The starting design was a 118-residue nanobody against a glutaredoxin family protein from Paraburkholderia, and it met the target with all three CDR loops. The structures and binding effects described here were all computed, and none was measured.

Target sequence: MQTRTKPPRLVLYGRAWCHLCDDMHAALAPLAAAAGAQIEVIDVDSDPAFQALYDELVPVLLGDGVELCHYHLDEARVRAALGLGV

Starting nanobody: EVQLVESGGGLVQPGGSLRLSCTASGMDFSYSPMGWYRQAPGNQRELAATIDGSGRTYYADSVKGRFTISRDKNTVYLQMNSLKPEDTAVYYCHLLHIDGGGRPISYWGQGTQVTVSS

The two are predicted to dock like this:
Amino acid sequence: MQTRTKPPRLVLYGRAWCHLCDDMHAALAPLAAAAGAQIEVIDVDSDPAFQALYDELVPVLLGDGVELCHYHLDEARVRAALGLGV
Amino acid sequence: EVQLVESGGGLVQPGGSLRLSCTASGMDFSYSPMGWYRQAPGNQRELAATIDGSGRTYYADSVKGRFTISRDKNTVYLQMNSLKPEDTAVYYCHLLHIDGGGRPISYWGQGTQVTVSS
């Protein structure tokens, strides 16, 4: 019953001065708002381990630890993960 | 309270193998990379291998093909094969904590000595 209303935890790995990162965040924001989900934005340059894992994928969006998309927002996949309609 | 418990270090001959383990407690690891840094005398601490909660891995060029990192829930393992004298270092378990409310925080183990010598 309530499991369909629990949005995944969204983590967006990005960096400063990154147009693709800004574009993904801007496209994600209204979807997250519609679902009541919070977006945690992590600067990949804040730690060598983030760089090691995600540098070539930035911007990359994870939902509950699973990659949803990278480089460009996949709206259909994100809507499905958030429980939003078409 | 985050705690990291390391084990598995020691002395081994060149060509030998060791397996390091590190168990983390006190938090949710779903988004937190864990891994191993190493520091040889006179050098800066360097990232050797890391793995995230989904199983995505990274290896430094100096250890690729010889080291394998793996994870079982709260425990991370580093299988070190074909060890060389150059691998001699203190190995530190590293947890990069993401809790959803703040900036990532690094937690470090106490370190375990690995010595590769004939």

Numbering runs sequentially along each chain rather than by an antibody scheme. The nanobody's Pro33, Leu96, Ile98 and Pro104 gathered around Phe50 on a target helix, while CDR2 lay against the target's Ala52, Leu53 and Tyr54 and reached its Glu67. CDR1 touched the target's Arg9 and its Asp64–Gly65 loop, and CDR3 hydrogen-bonded to its Arg9, Glu40 and Asp47. Below, substituted residues are always the nanobody's, and their partners are the target's.

Round 1 made Asp52Asn and Gly53Ser in CDR2. Asp52 had packed against and hydrogen-bonded to Tyr54, while Gly53 had no steady contact. By the model's reckoning, the variant was a stronger binder than the start, and it became the best design so far. Asn52 kept the hydrogen bond, and Ser53 rested on Gly65 and bonded to its backbone. The nanobody's Ser54 and Arg56 gained bonds to the Glu67 backbone and His70, respectively. Trading a charge for neutral donors may have suited this acidic edge.

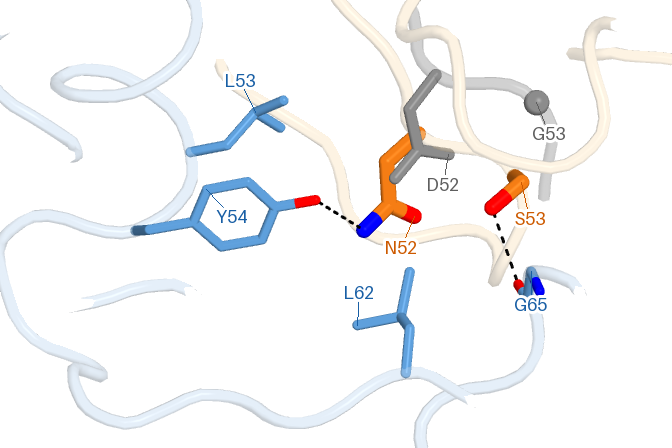
Asp52Asn and Gly53Ser near Leu53, Tyr54 and Gly65, with old side chains in gray, new ones in orange and target residues in blue. Throughout, dashed lines are the polar contacts of just the one model drawn; the text goes by what most predictions agree on, which may be fewer bonds.

Round 2 paired Asn52Leu with Ile98Val in CDR3. Asn52 had bonded to Tyr54, and Ile98 had packed on Tyr13, Ile42 and Phe50, its backbone bonding to Arg9. Given these substitutions, the variant was expected to fall far short of the best design so far. No reliable pose emerged. Leucine cannot make the side-chain hydrogen bond and valine fills less space, so either could have been responsible.

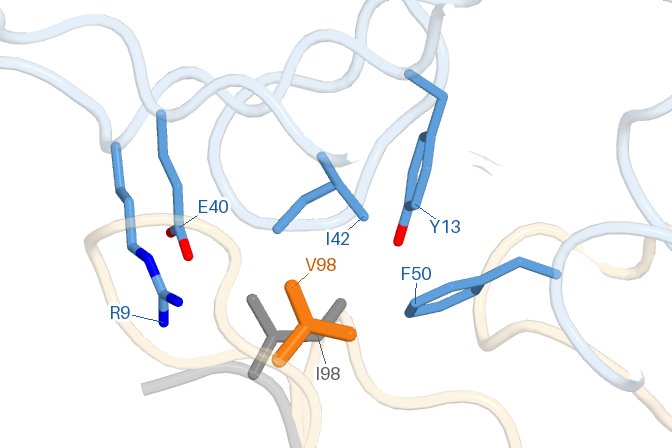
Ile98Val laid onto the earlier design's pose, near Tyr13, Ile42 and Phe50.

Round 3 tried Asn52Ala and Arg56Ile, replacing the partner of Tyr54 and an arginine that lay on Leu57, formed a salt bridge with Glu67 and bonded to His70. According to the prediction, the pair made the nanobody worse at holding the target. Ala52 packed on Leu53, but Ile56 only grazed the surface, and the nanobody's Ser54 lost its bond. Small nonpolar contacts apparently could not replace the polar network.

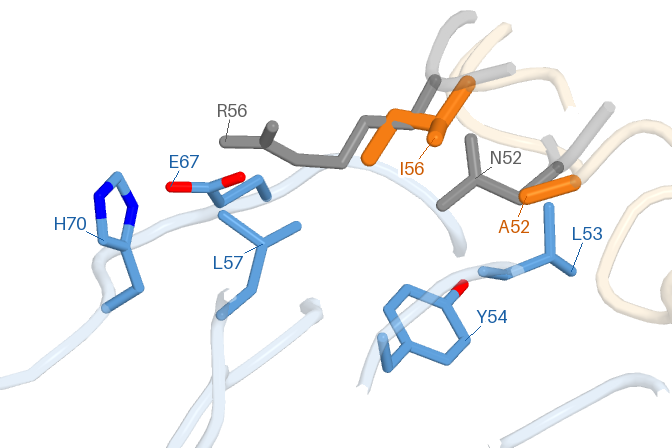
Arg56Ile and Asn52Ala near Leu53, Tyr54, Leu57, Glu67 and His70.

Round 4 tested Tyr31Arg alone, in CDR1, where the tyrosine had rested against Arg9, Asp64 and Gly65. With this substitution, predicted binding weakened sharply. The model could not place the variant with confidence. Although Asp64 offered an opposite charge, an arginine here would also sit near the target's Arg9, so repulsion is a plausible explanation.

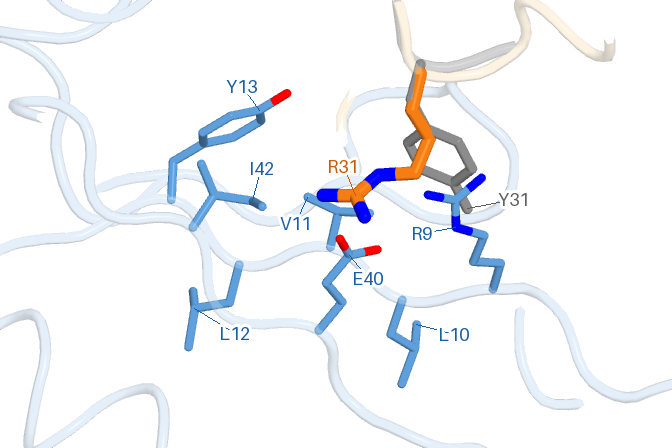
Tyr31Arg laid onto the earlier design's pose, near Arg9, Val11 and Glu40.

Round 5 replaced the same tyrosine through Tyr31Asp and added Ser53Gly, removing the serine that bonded to Gly65. Together they probably made no real difference to predicted binding, and neither was kept. Asp31 formed a salt bridge with Arg9 but sat close to the like-charged Asp64. Gly53 had no steady contact, and the nanobody's Arg56 traded Glu67 and His70 for the Leu53 backbone. Gains and losses may have cancelled.

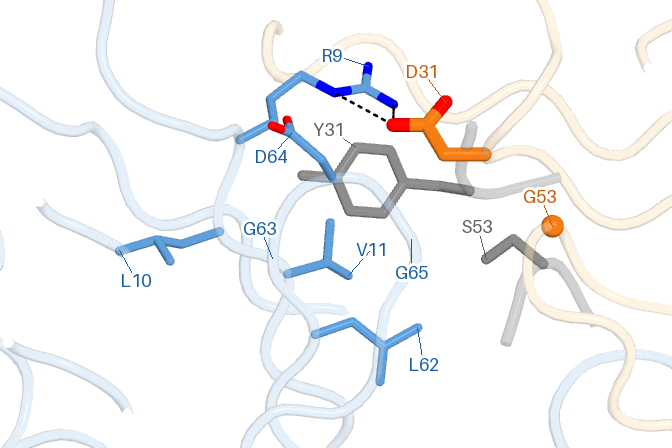
Tyr31Asp and Ser53Gly near Arg9, Asp64 and Gly65.

Round 6 made Gly100His in CDR3, where the glycine's backbone had bonded to Glu40. The variant's computed affinity was similar to that of the best design so far, which stayed in place. His100 hardly reached Glu40, while the nanobody's Asp99 escaped that residue's like charge and gained a backbone bond to Arg9. The loop seemed able to exchange one contact for another.

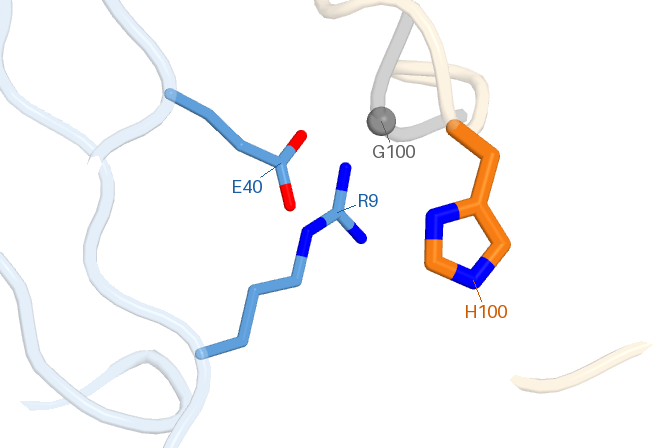
Gly100His beside Arg9 and Glu40.

Round 7 combined Thr57Phe and Tyr58Ile in CDR2. Thr57 had only brushed Leu53, and Tyr58 had packed on Ala52. The model reckoned this variant a much weaker binder, and it found no dependable pose. Losing the flat ring against the helix could have mattered, as could the added bulk next door, but the pair did not separate those possibilities.

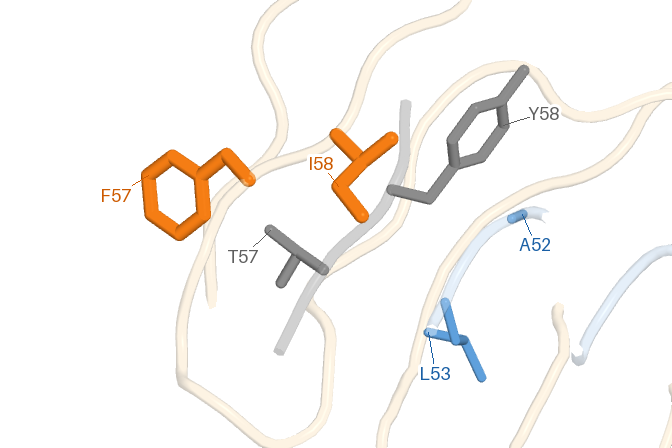
Thr57Phe and Tyr58Ile beside Ala52 and Leu53.

Round 8 brought Ser54Leu in CDR2 and Gly100Ser. The old residues had bonded to the Glu67 backbone and to Glu40, respectively. Given this pair, binding was expected to fall well below the best design so far. Leu54 packed along Gly65, Val66 and Glu67 without the hydrogen bond, Ser100 made little contact, and the nanobody's Arg56 lost Glu67 and His70. Since position 100 had tolerated histidine, the leucine was the likelier cause.

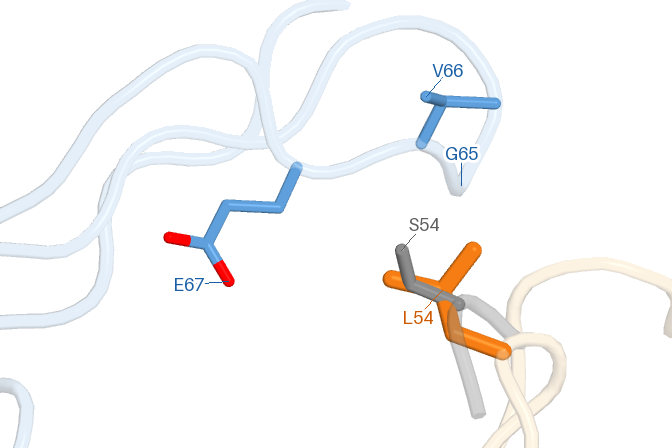
Ser54Leu alongside Gly65, Val66 and Glu67.

Round 9 made Asp99Tyr, replacing a CDR3 aspartate that sat near the like charge of Glu40. According to the prediction, this made the nanobody better at holding the target, and it was carried forward. Tyr99 bonded to Arg9 through its backbone, while the nanobody's Gly100 lost its bond to Glu40. The ring showed no packing of its own, so the benefit may have come from removing repulsion or from reseating the loop.

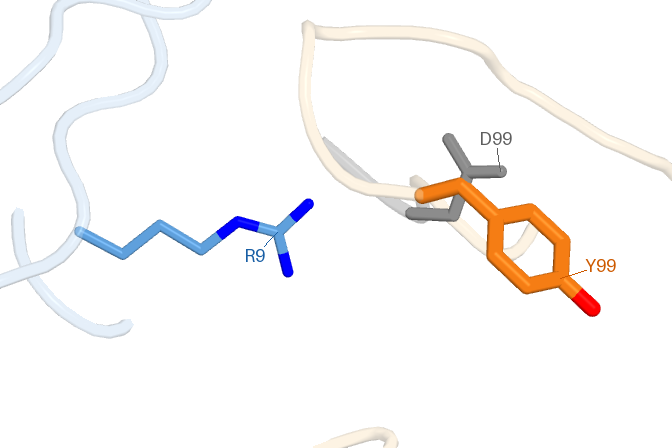
Asp99Tyr beside Arg9.

Round 10 paired Arg56Ser with Thr57Ile. Arg56 had lain on Leu57 and paired with Glu67, whereas Thr57 had scarcely met Leu53. With both substitutions, modelled binding dropped steeply. The new residues merely skimmed Leu53, and CDR3 lost backbone bonds to Arg9 and Glu40. Serine has neither arginine's reach nor its charge, which likely explained much of the drop.

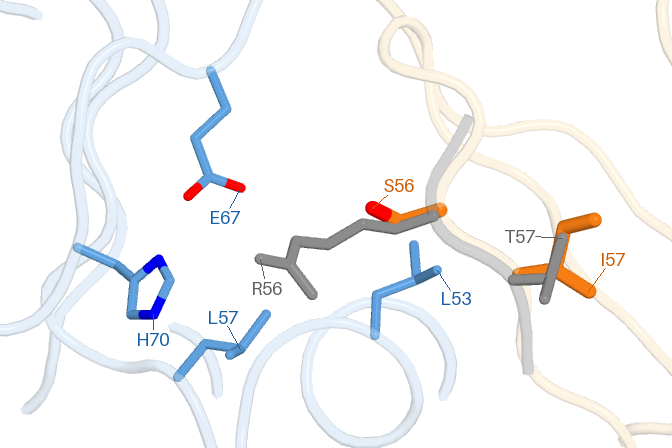
Arg56Ser and Thr57Ile near Leu53, Leu57, Glu67 and His70.

Round 11 tested Tyr31Lys. The tyrosine had packed on Arg9, Asp64 and Gly65 and hydrogen-bonded to Asp64. The substitution probably impaired binding, going by the model. Lys31 still touched Asp64 and Gly65, but it made no salt bridge and left Arg9, while CDR3 lost backbone bonds to Glu40. As with arginine, a positive charge seemed poorly suited to a spot beside Arg9.

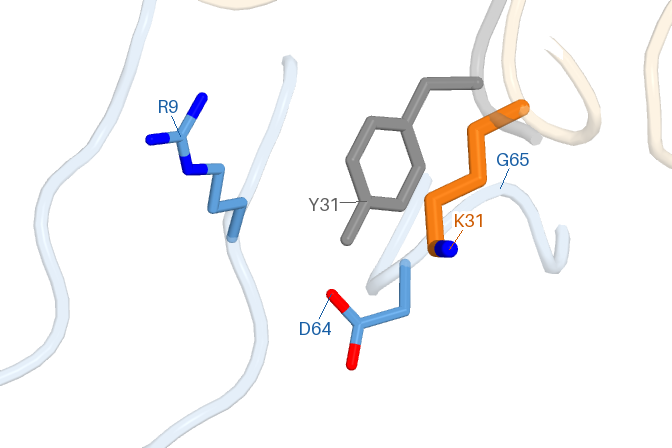
Tyr31Lys near Arg9, Asp64 and Gly65.

Round 12 made Ser106Gln in CDR3, where the serine had hydrogen-bonded to Asp47. The variant's predicted affinity was far lower than that of the best design so far. Gln106 kept the bond, yet the nanobody's Tyr99 and Gly101 lost their backbone bonds to Arg9 and Glu40. The longer side chain may have displaced the loop, though the local contact did not explain so large an effect.

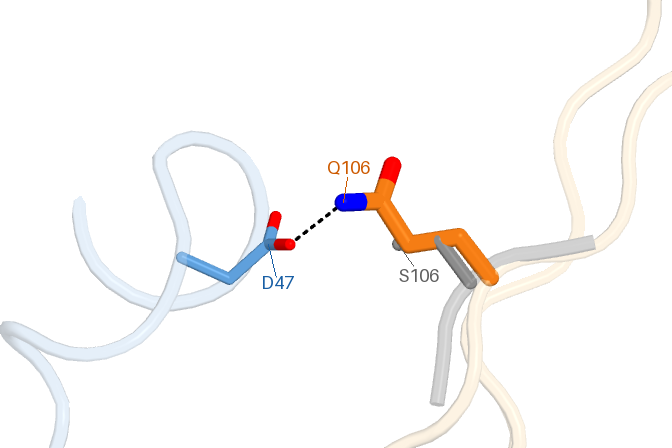
Ser106Gln beside Asp47.

Round 13 combined Asn52Ile and Ser106Lys. Asn52 had touched Leu53 and bonded to Tyr54, and Ser106 had bonded to Asp47. By the model's reckoning, this was a far weaker binder, with no trustworthy pose. Lysine might have paired with Asp47, but the result echoed earlier rounds with a bulky hydrophobe at 52 or a longer residue at 106. Either could have contributed.

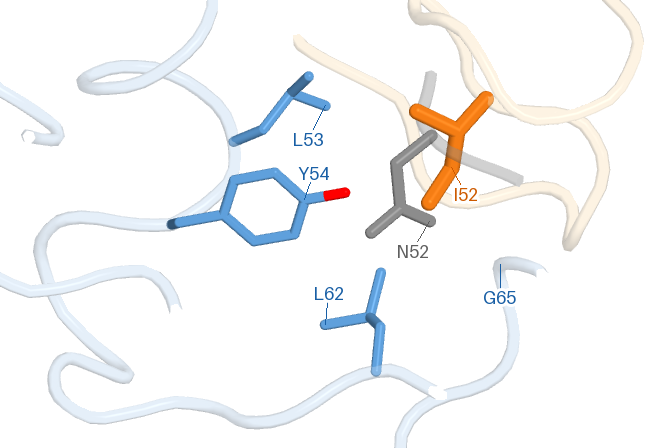
Asn52Ile near Leu53, Tyr54, Leu62 and Gly65.

Round 14 made Pro33Ile in CDR1 along with Gly100Glu. Pro33 had packed on Phe50 and Leu53, and Gly100 by then had little contact with Arg9 or Glu40. Given these substitutions, the variant was expected to surpass the best design so far, and both were kept. Ile33 held the same partners, Glu100 packed on Arg9 without a salt bridge, and the nanobody's Ile98 gained packing on Tyr13. Isoleucine may have filled the hydrophobic patch better, but glutamate could equally deserve the credit.

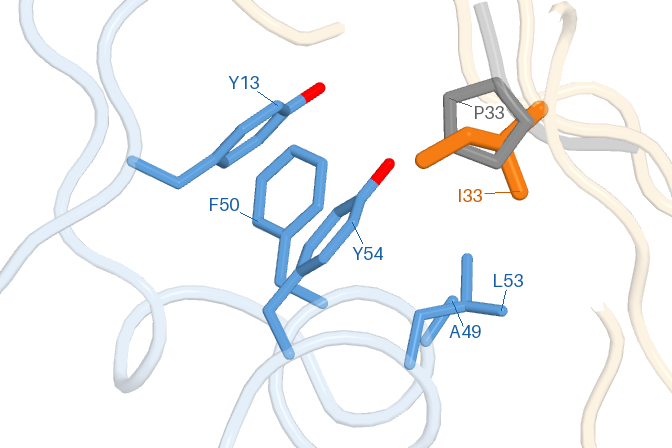
Pro33Ile near Tyr13, Phe50, Leu53 and Tyr54.

Round 15 tried Arg56Gly with Leu96Phe in CDR3. Arg56 had contacted Leu57 and Glu67, and Leu96 had packed on Asp47 and Phe50. According to the prediction, the pair made the nanobody much worse at holding the target, and the pose was uncertain. Glycine gave up the salt bridge, and phenylalanine may have crowded Phe50, though its own effect remained unknown.

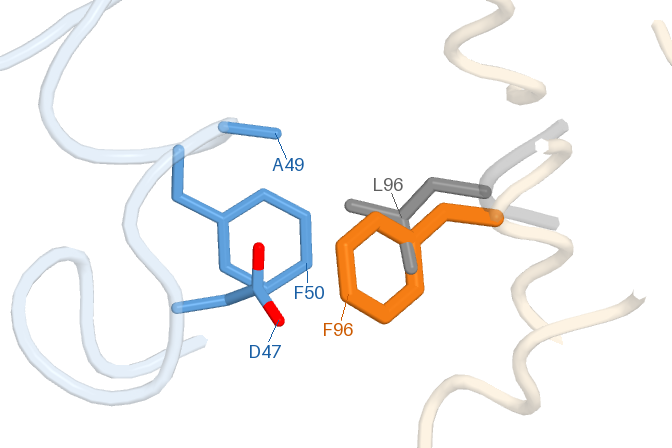
Leu96Phe near Asp47, Ala49 and Phe50.

Round 16 paired Ser54Asn with Tyr99Asp. Ser54 had bonded to the Glu67 backbone, and the backbone of Tyr99 to Arg9. With these substitutions, computed binding weakened. Asn54 made only glancing contact with Gly65 through Glu67. Asp99 kept the backbone bond, but the nanobody's Glu100 came off Arg9. The misfit at 54 and the restored negative charge at 99 may both have played a part.

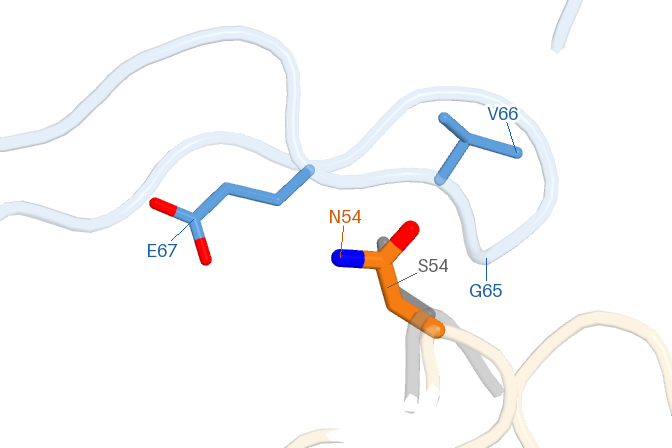
Ser54Asn alongside Gly65, Val66 and Glu67.

Round 17 combined Ser53Asp and Ile98Ser. Ser53 had bonded to Gly65, and Ile98 had packed on Tyr13, Ile42 and Phe50. The pair probably impaired binding severely, in the model's view. Ser98 hydrogen-bonded to Arg9 and Glu40 but gave up the hydrophobic packing. Asp53, normally unable to donate a side-chain hydrogen bond, hardly touched Gly65, and the nanobody's Ser54 and Arg56 lost their bonds to Glu67. Both regions apparently suffered.

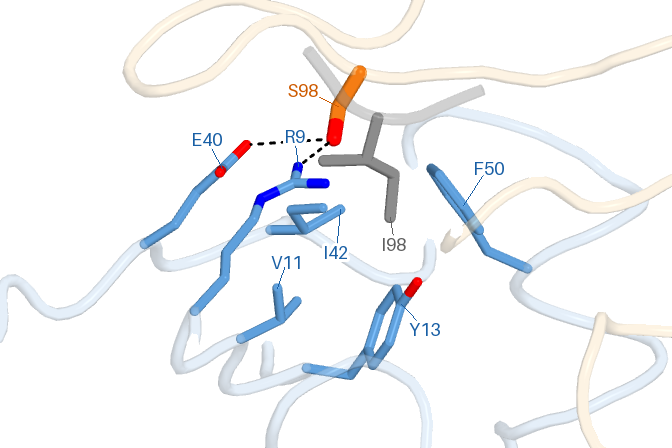
Ile98Ser near Arg9, Tyr13, Glu40, Ile42 and Phe50.

The overall best was the round 14 design, carrying Pro33Ile, Asp52Asn, Gly53Ser, Asp99Tyr and Gly100Glu. It was predicted to bind far better than the start, with a confidently modelled interface.

Final nanobody: EVQLVESGGGLVQPGGSLRLSCTASGMDFSYSIMGWYRQAPGNQRELAATINSSGRTYYADSVKGRFTISRDKNTVYLQMNSLKPEDTAVYYCHLLHIYEGGRPISYWGQGTQVTVSS

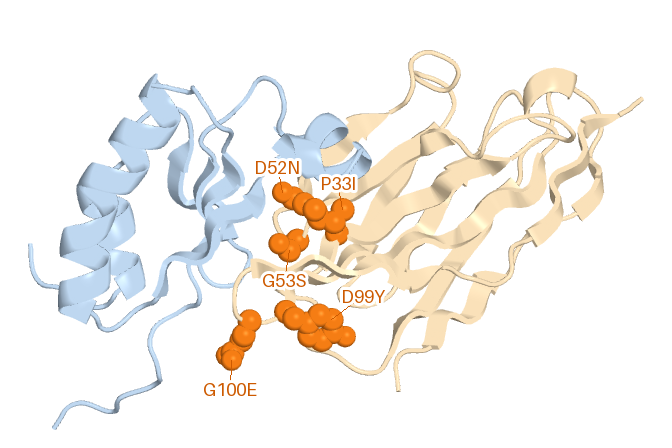
The whole final complex, with the target in pale blue, the nanobody in pale orange and side chains that differ from the start as orange spheres.

For this target, the predictions favored a hydrophobic center with closely fitted polar edges, although many preferences rested on paired substitutions. The center was the nanobody's Ile33, Leu96, Ile98 and Pro104 around the target's Phe50, with Tyr58 against the same helix. In CDR2 they favored asparagine at 52 for the target's Tyr54, small serines at 53 and 54 for its exposed backbone, and arginine at 56 for its Glu67. Near the target's Arg9, they favored tyrosine at 31 and tyrosine over aspartate at 99, while position 100 was comparatively forgiving.

What the predictions argued against was a positive charge at 31, hydrophobes at 52, larger residues at 54 or 106, loss of the arginine at 56, and anything smaller or more polar than isoleucine at 98.